# Side-chain changes in a minibinder against a PCC domain-containing protein

The target is a PCC domain-containing protein from Cyanophyceae.

Target sequence: MKGTSDDRRDPPTASSLARGGSAQELEAMAKADPRLWGFIVCGIGSLESAVLRFADQAEAVLLTGPQEVVSMAGSVSCDGAHLHLVVADAVERTRGGQLCHGSRVRTTMEMLLMCPEGWALGRERDPATGHLELTISPSLPRRPPLPGSPG

Starting binder sequence: HYFLLVIIHGESQEKKLKKAKKELEKRLEEFKKEGIIKDFEVTYAGYQGKNKKYLFFYFIVKIIAPDGEPYYVHALVRMKKNGKVEEIDIWNP

Folding the sequences together gives this model.
Amino acid sequence: MKGTSDDRRDPPTASSLARGGSAQELEAMAKADPRLWGFIVCGIGSLESAVLRFADQAEAVLLTGPQEVVSMAGSVSCDGAHLHLVVADAVERTRGGQLCHGSRVRTTMEMLLMCPEGWALGRERDPATGHLELTISPSLPRRPPLPGSPG
Amino acid sequence: HYFLLVIIHGESQEKKLKKAKKELEKRLEEFKKEGIIKDFEVTYAGYQGKNKKYLFFYFIVKIIAPDGEPYYVHALVRMKKNGKVEEIDIWNP
Repeated sequence: MKGTSDDRRDPPTASSLARGGSAQELEAMAKADPRLWGFIVCGIGSLESAVLRFADQAEAVLLTGPQEVVSMAGSVSCDGAHLHLVVADAVERTRGGQLCHGSRVRTTMEMLLMCPEGWALGRERDPATGHLELTISPSLPRRPPLPGSPG
Repeated sequence: HYFLLVIIHGESQEKKLKKAKKELEKRLEEFKKEGIIKDFEVTYAGYQGKNKKYLFFYFIVKIIAPDGEPYYVHALVRMKKNGKVEEIDIWNP
């Protein structure tokens, strides 16, 4: 009886959904302002299910049932979100992998990003390696703020 | 550097988010008519949270300056529970 109670399924064919998909929402924010670049300082949350890609696997795996996000690491930029997280399920198993689309938020997902100032950070393909490599350049001066409605 | 708090909710506020977005766009159209900006596009809209009196909606807006150069601003719309928009804050982060 002691099989893995890991209820993995075949790789999901689900399209990205707009309702509370954690990776999609973070990527939408990052694409919405191409100067937004940041590192995850911390992140916690609760997912209805998790879609994770594990080491050396081509396809993501759907972990069914509620998942507590215990740990989150990664970065976000206009080129995409690259997130690894550790989740714990209802029977206290903890699994870690790369967060993929389709991981819907159950109650909330809360993240604190540190976003550098004075520098524009990005990623560009290095012809010598074929990998996206970090690029760094000085930021342009800020523009004056628009008139607003202070509270 | 600065810190950005990102909150993603499973609960939806789609109707009020649309209203908050329309009110923000109305304010931005006034800036456009006044020549303070040349054009704008809301590139992100999301429900951020609530307290006892208010709902909060967060936006990112691409601005075209009068000289034609693009830049980005962020905005927070504070709305009463009955749907009345009380405050719109816009800043360049």

All structures and binding outcomes here are computed from modelled interfaces, not measured.

## V6->I/I7->F/T43->F

In the starting binder, the first reference, V6 contacts target M29, M111 and L113, I7 meets target E110, and T43 hydrogen-bonds to the backbone of target A32. Applied to this binder, V6->I/I7->F/T43->F is predicted to be detrimental to binding. The mutant cannot be placed reliably on the target. Added bulk and the missing threonine hydroxyl are both plausible causes.

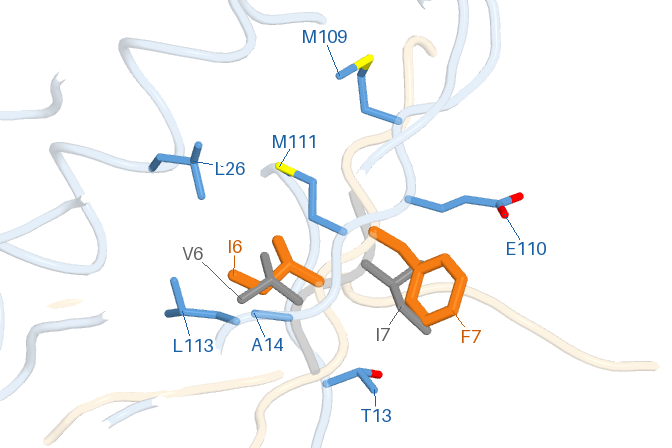
V6->I and I7->F near target L26, E110 and M111, with old side chains gray, new ones orange and target residues blue. In every panel, a dashed line is a polar contact in that particular model; the text goes by what most predictions agree on, which may be fewer bonds.

## Y44->E/I60->V/D89->E

Binder Y44 hydrogen-bonds to target E25 and lies against A28 and M29. Binder I60 contacts target A32 and D33, while binder D89 grazes the target's C terminus. Weaker binding is computed for Y44->E/I60->V/D89->E. No dependable pose emerges, but replacing a ring with a carboxylate beside target E25 may trade packing for repulsion.

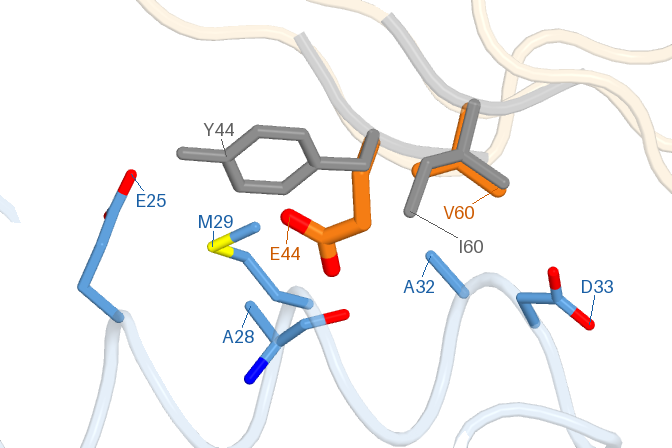
Y44->E and I60->V, overlaid on the reference pose, with target E25, M29 and A32.

## Y2->F

Binder Y2 pairs its backbone with target C115 and touches E117. Scoring Y2->F suggests better binding, and this mutant becomes the reference. F2 keeps the pairing and meets target L36 in place of E117, while binder P93 gains contact with target R35. Without its hydroxyl, the ring probably settles more easily against the nonpolar leucine.

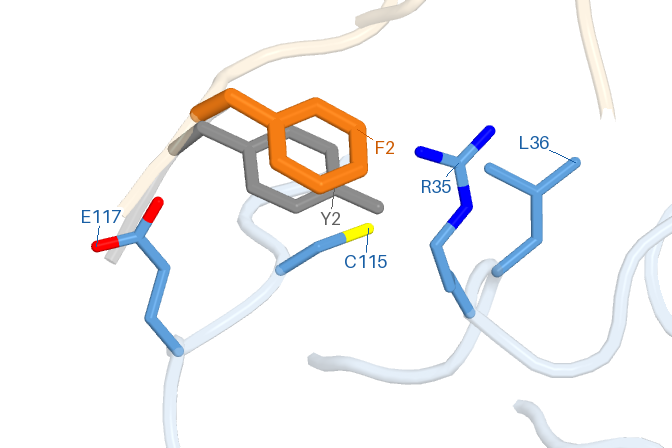
Y2->F among target R35, L36, C115 and E117.

## H9->M/E14->D/N92->F

Binder H9 rests on target T108, E14 skims target T13 and S15, and N92 hydrogen-bonds to target R35 and the R143 backbone. One would expect the H9->M/E14->D/N92->F mutant to bind more weakly than the reference.

F92 touches target R35 and R142 without those hydrogen bonds, and D14 stays peripheral. M9 occupies the site around target V105 and M111 that binder I8 normally fills, and binder F3 replaces F2 as the partner of target C115. The first strand thus appears to slip by one residue, perhaps because methionine competes for the hydrophobic site.

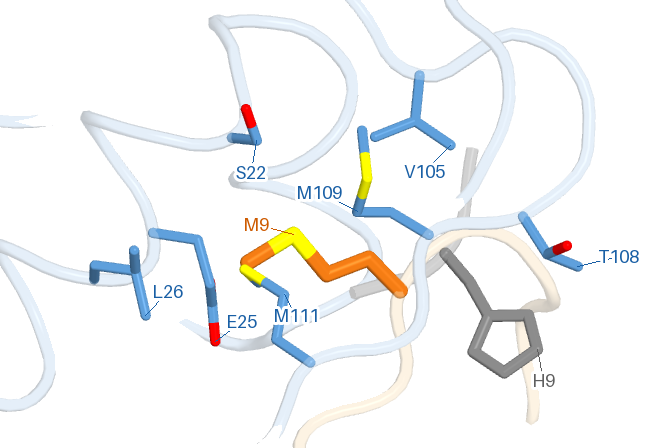
H9->M with target V105, T108, M109 and M111.

## H1->F/F3->L/H9->E

Binder H1 contacts target M114, F3 covers target V41, L112 and M114, and H9 touches target T108. In predicted binding, H1->F/F3->L/H9->E makes the binder superior to the reference, and all three changes are carried forward.

F1 lies on target M114, L3 retains target L112 and M114, and E9 adds a hydrogen bond to target T108. Phenylalanine plausibly suits the nonpolar methionine, and glutamate the threonine hydroxyl, but their contributions cannot be separated.

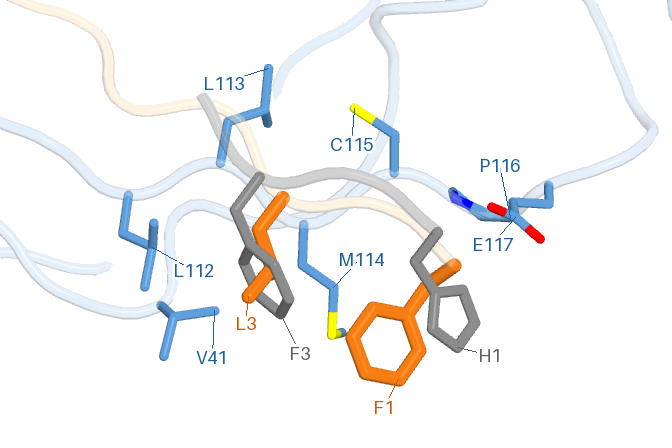
H1->F and F3->L beside target V41, L112 and M114.

## F1->M/L3->V/N92->E

Binder F1 and L3 share target M114, with L3 also reaching target L112, and binder N92 hydrogen-bonds to target R35. F1->M/L3->V/N92->E is predicted to be strongly detrimental to binding.

M1 and V3 keep those partners, and E92 forms a salt bridge with target R35. However, the pose shifts, and binder L4 loses its packing against target L113. The shorter valine and flexible methionine may seat the strand less well, a cost the salt bridge apparently cannot repay.

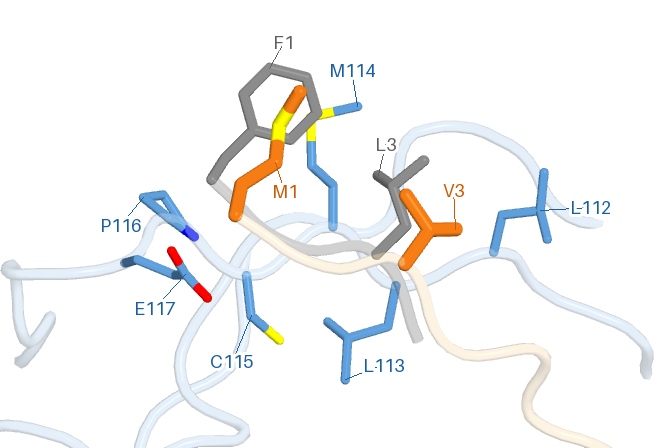
F1->M and L3->V along target L112 to E117.

## L5->Y/I8->Y/L17->D

Binder I8 nestles among target S22, E25, V105 and M111. Binder L5 only brushes target M111 and L112, and L17, in the binder's helix, has no lasting target contact. Computation gives much weaker binding for L5->Y/I8->Y/L17->D. The complex is too uncertain to interpret. Tyrosine may overfill the site at position 8, and aspartate may destabilize the helix.

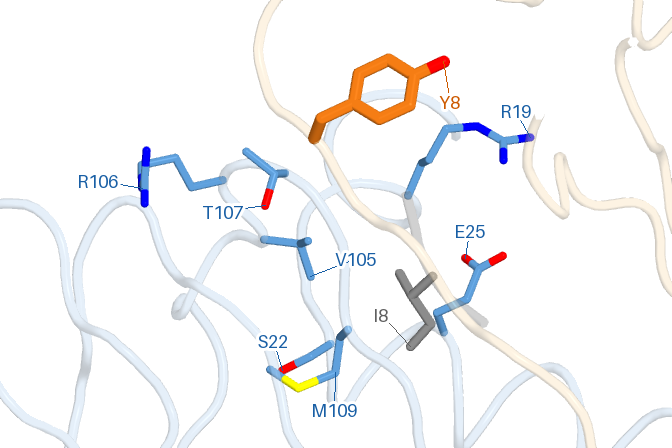
I8->Y, superimposed on the reference pose, near target S22, E25 and V105.

## F1->A/I7->Y/G46->Q

Binder F1 lies on target M114, whereas I7 makes glancing contact with target T108 to E110, and G46 with target R19. Scoring F1->A/I7->Y/G46->Q suggests far poorer binding.

A1 gains a backbone hydrogen bond to target E117 but gives up M114. Y7 leans on target T108 and E110 as binder E9 loses T108, and Q46 approaches target E25 as binder Y44 loses packing there. Both lost hydrophobic cover and crowding of neighbours could contribute.

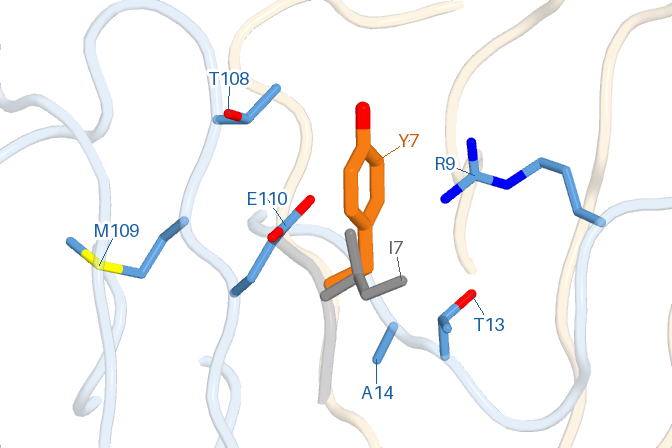
I7->Y beside target T108, M109 and E110.

## E9->N/D89->F/N92->Q

Binder E9 hydrogen-bonds to target T108, D89 touches target P150, and N92 hydrogen-bonds to target R35. The E9->N/D89->F/N92->Q mutant is expected to bind more tightly, and it becomes the reference.

N9 makes only faint contact and F89 has no persistent partner. Q92 hydrogen-bonds through its backbone to target R142 and also bonds to the backbone of R143. Glutamine's longer reach may secure this target loop, although no mutant tests it alone. The bond to target T108 appears dispensable.

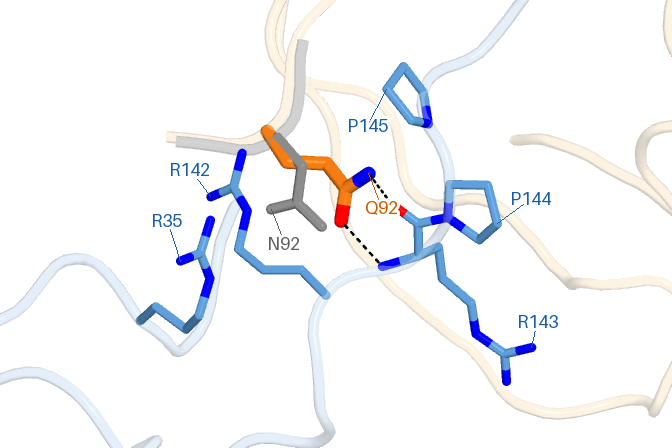
N92->Q with target R35, R142 and R143.

## L3->I/L5->R/F31->R

Binder L3 contacts target L112 and M114, L5 skims target M111 and L112, and F31, in the binder's helix, rests against target L146 and P147. In modelled binding, L3->I/L5->R/F31->R leaves the binder far inferior to the reference.

I3 keeps its partners and R5 forms a salt bridge with target E110, but R31 loses the packing against the leucine and proline. An added charge pair, which is costly to strip of water, probably cannot replace that nonpolar contact.

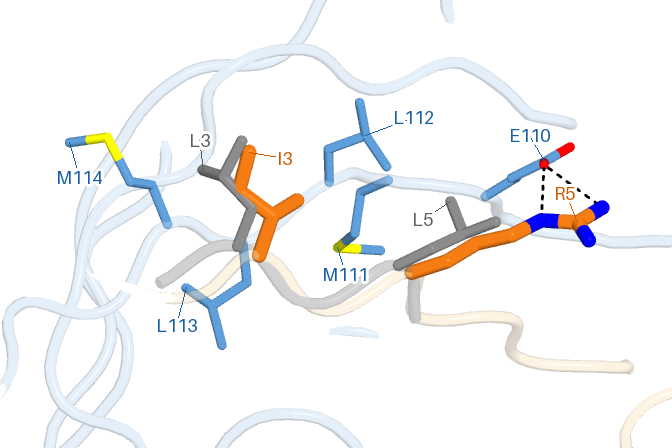
L3->I and L5->R opposite target E110, L112 and M114.

## L28->V/Y44->R/G46->E

Binder Y44 lies along target E25, A28 and M29, G46 grazes target E25, and binder L28 makes no regular contact. Applied to the reference, L28->V/Y44->R/G46->E is predicted to be highly detrimental to binding.

No trustworthy pose is available. Arginine could in principle pair with target E25, but it removes the ring, and E46 puts a like charge near that same glutamate. Valine may also weaken the binder's helix.

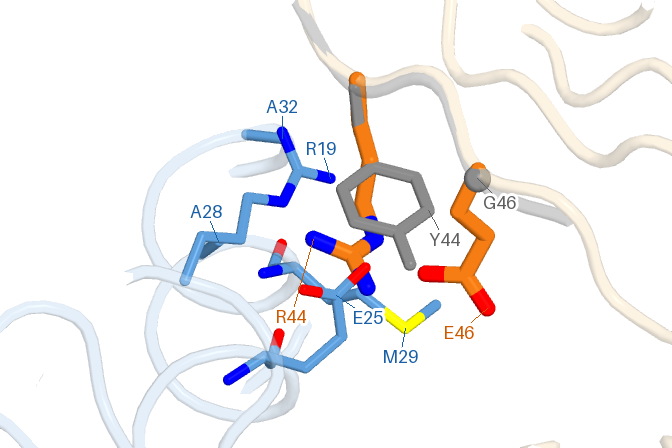
Y44->R and G46->E, placed on the reference pose, near target R19, E25 and M29.

## E69->Q

Binder E69 sits at the fringe of target L140 and R143. Essentially unaltered binding is computed for E69->Q, so the reference stays. Q69 settles against target L140, but neither this contact nor the lost charge seems to matter much.

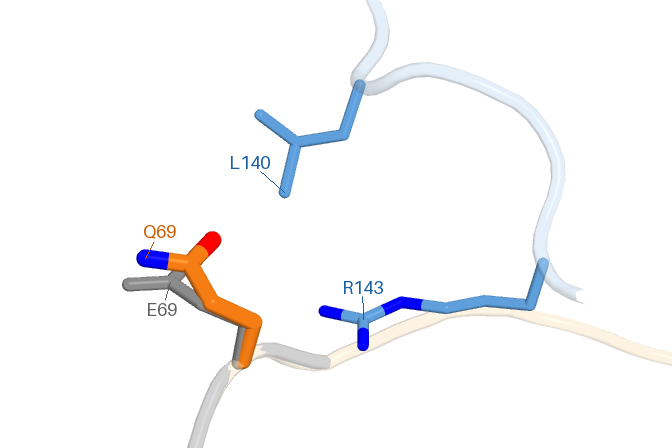
E69->Q beside target L140 and R143.

## I60->Y

Binder I60, on the third strand, meets target M29, A32 and D33 at the end of a helix. Scoring I60->Y suggests much poorer binding.

Y60 keeps these partners and adds target L36. Meanwhile binder L4, V6 and Y58 lose their packing against target L113, L26 and M29, respectively. The larger ring probably acts as a wedge that loosens the surrounding interface.

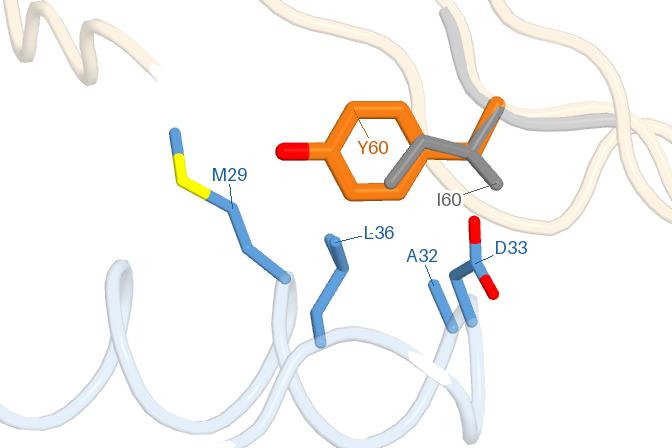
I60->Y among target M29, A32, D33 and L36.

## F31->Y/Y58->W/I60->S

Binder F31 contacts target L146 and P147, while Y58 and I60 share target M29, with I60 extending to A32 and D33. One would expect F31->Y/Y58->W/I60->S to bind far more weakly than the reference.

Both new rings keep their partners, and Y31 adds a hydrogen bond to the backbone of target P147. S60, however, scarcely reaches the target, and binder Y72 loses target A32. A gap left by the small, polar serine is a likely cause, though the other changes may share responsibility.

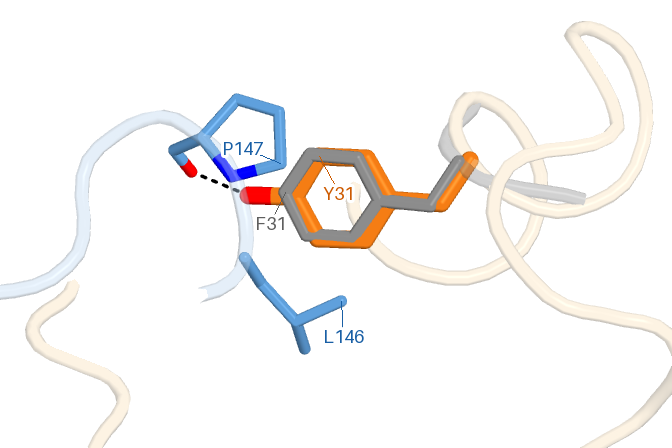
F31->Y against target L146 and P147.

## I8->R

Binder I8 fills the site lined by target S22, E25, V105 and M111, and pairs its backbone with target M109. By prediction, I8->R makes the binder greatly inferior to the reference.

R8 leaves the site for target T108 and forms no salt bridge with E25. The pose shifts, with binder F1 taking over the bond from F2 to target C115. The site apparently cannot house a long, charged side chain, so the strand slides out of register.

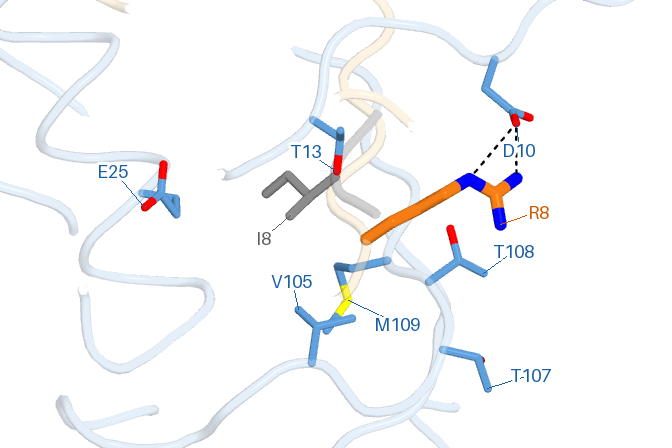
I8->R with target E25, V105, T108 and M109.

## The final design and what the target favors

The best design is the E9->N/D89->F/N92->Q mutant. Relative to the start it carries H1->F/Y2->F/F3->L/H9->N/D89->F/N92->Q, and it is predicted to bind far better, with a confidently modelled interface.

Final sequence: FFLLLVIINGESQEKKLKKAKKELEKRLEEFKKEGIIKDFEVTYAGYQGKNKKYLFFYFIVKIIAPDGEPYYVHALVRMKKNGKVEEIFIWQP

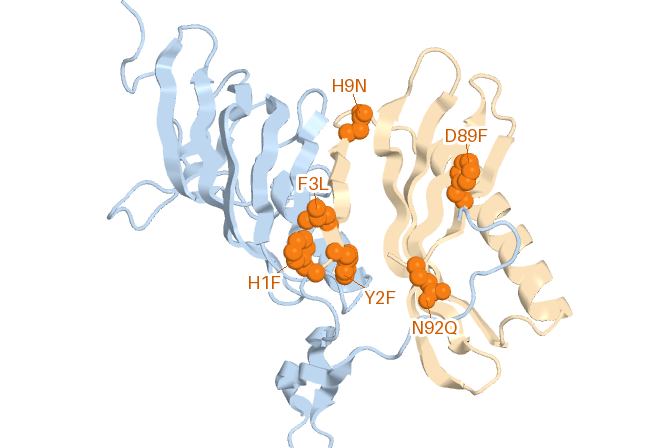
The final complex, with the target pale blue, the binder pale orange and the side chains that differ from the start as orange spheres.

The predictions favor a binder strand held in register, with F2, L4, V6 and I8 pairing with target C115, L113, M111 and M109. Nonpolar side chains suit these positions, and single changes support phenylalanine over tyrosine at 2 and isoleucine over arginine at 8. On the other face, binder F1 and L3 cover target M114.

Against the target helix, the favored binder keeps a hydrogen-bonding aromatic at 44 and a medium-sized aliphatic residue at 60. It holds the target's C-terminal loop through nonpolar F31, polar Q92 and a salt bridge from D67 to target R143, while position 69 accepts glutamate or glutamine.

The predictions discourage bulk or charge at binder position 8, a large ring at 60 and, less certainly, a very small residue at 1 or 60, charge at 31 or 44, and methionine at 9. Throughout, they favor preserving close packing and strand register over adding an isolated salt bridge or hydrogen bond.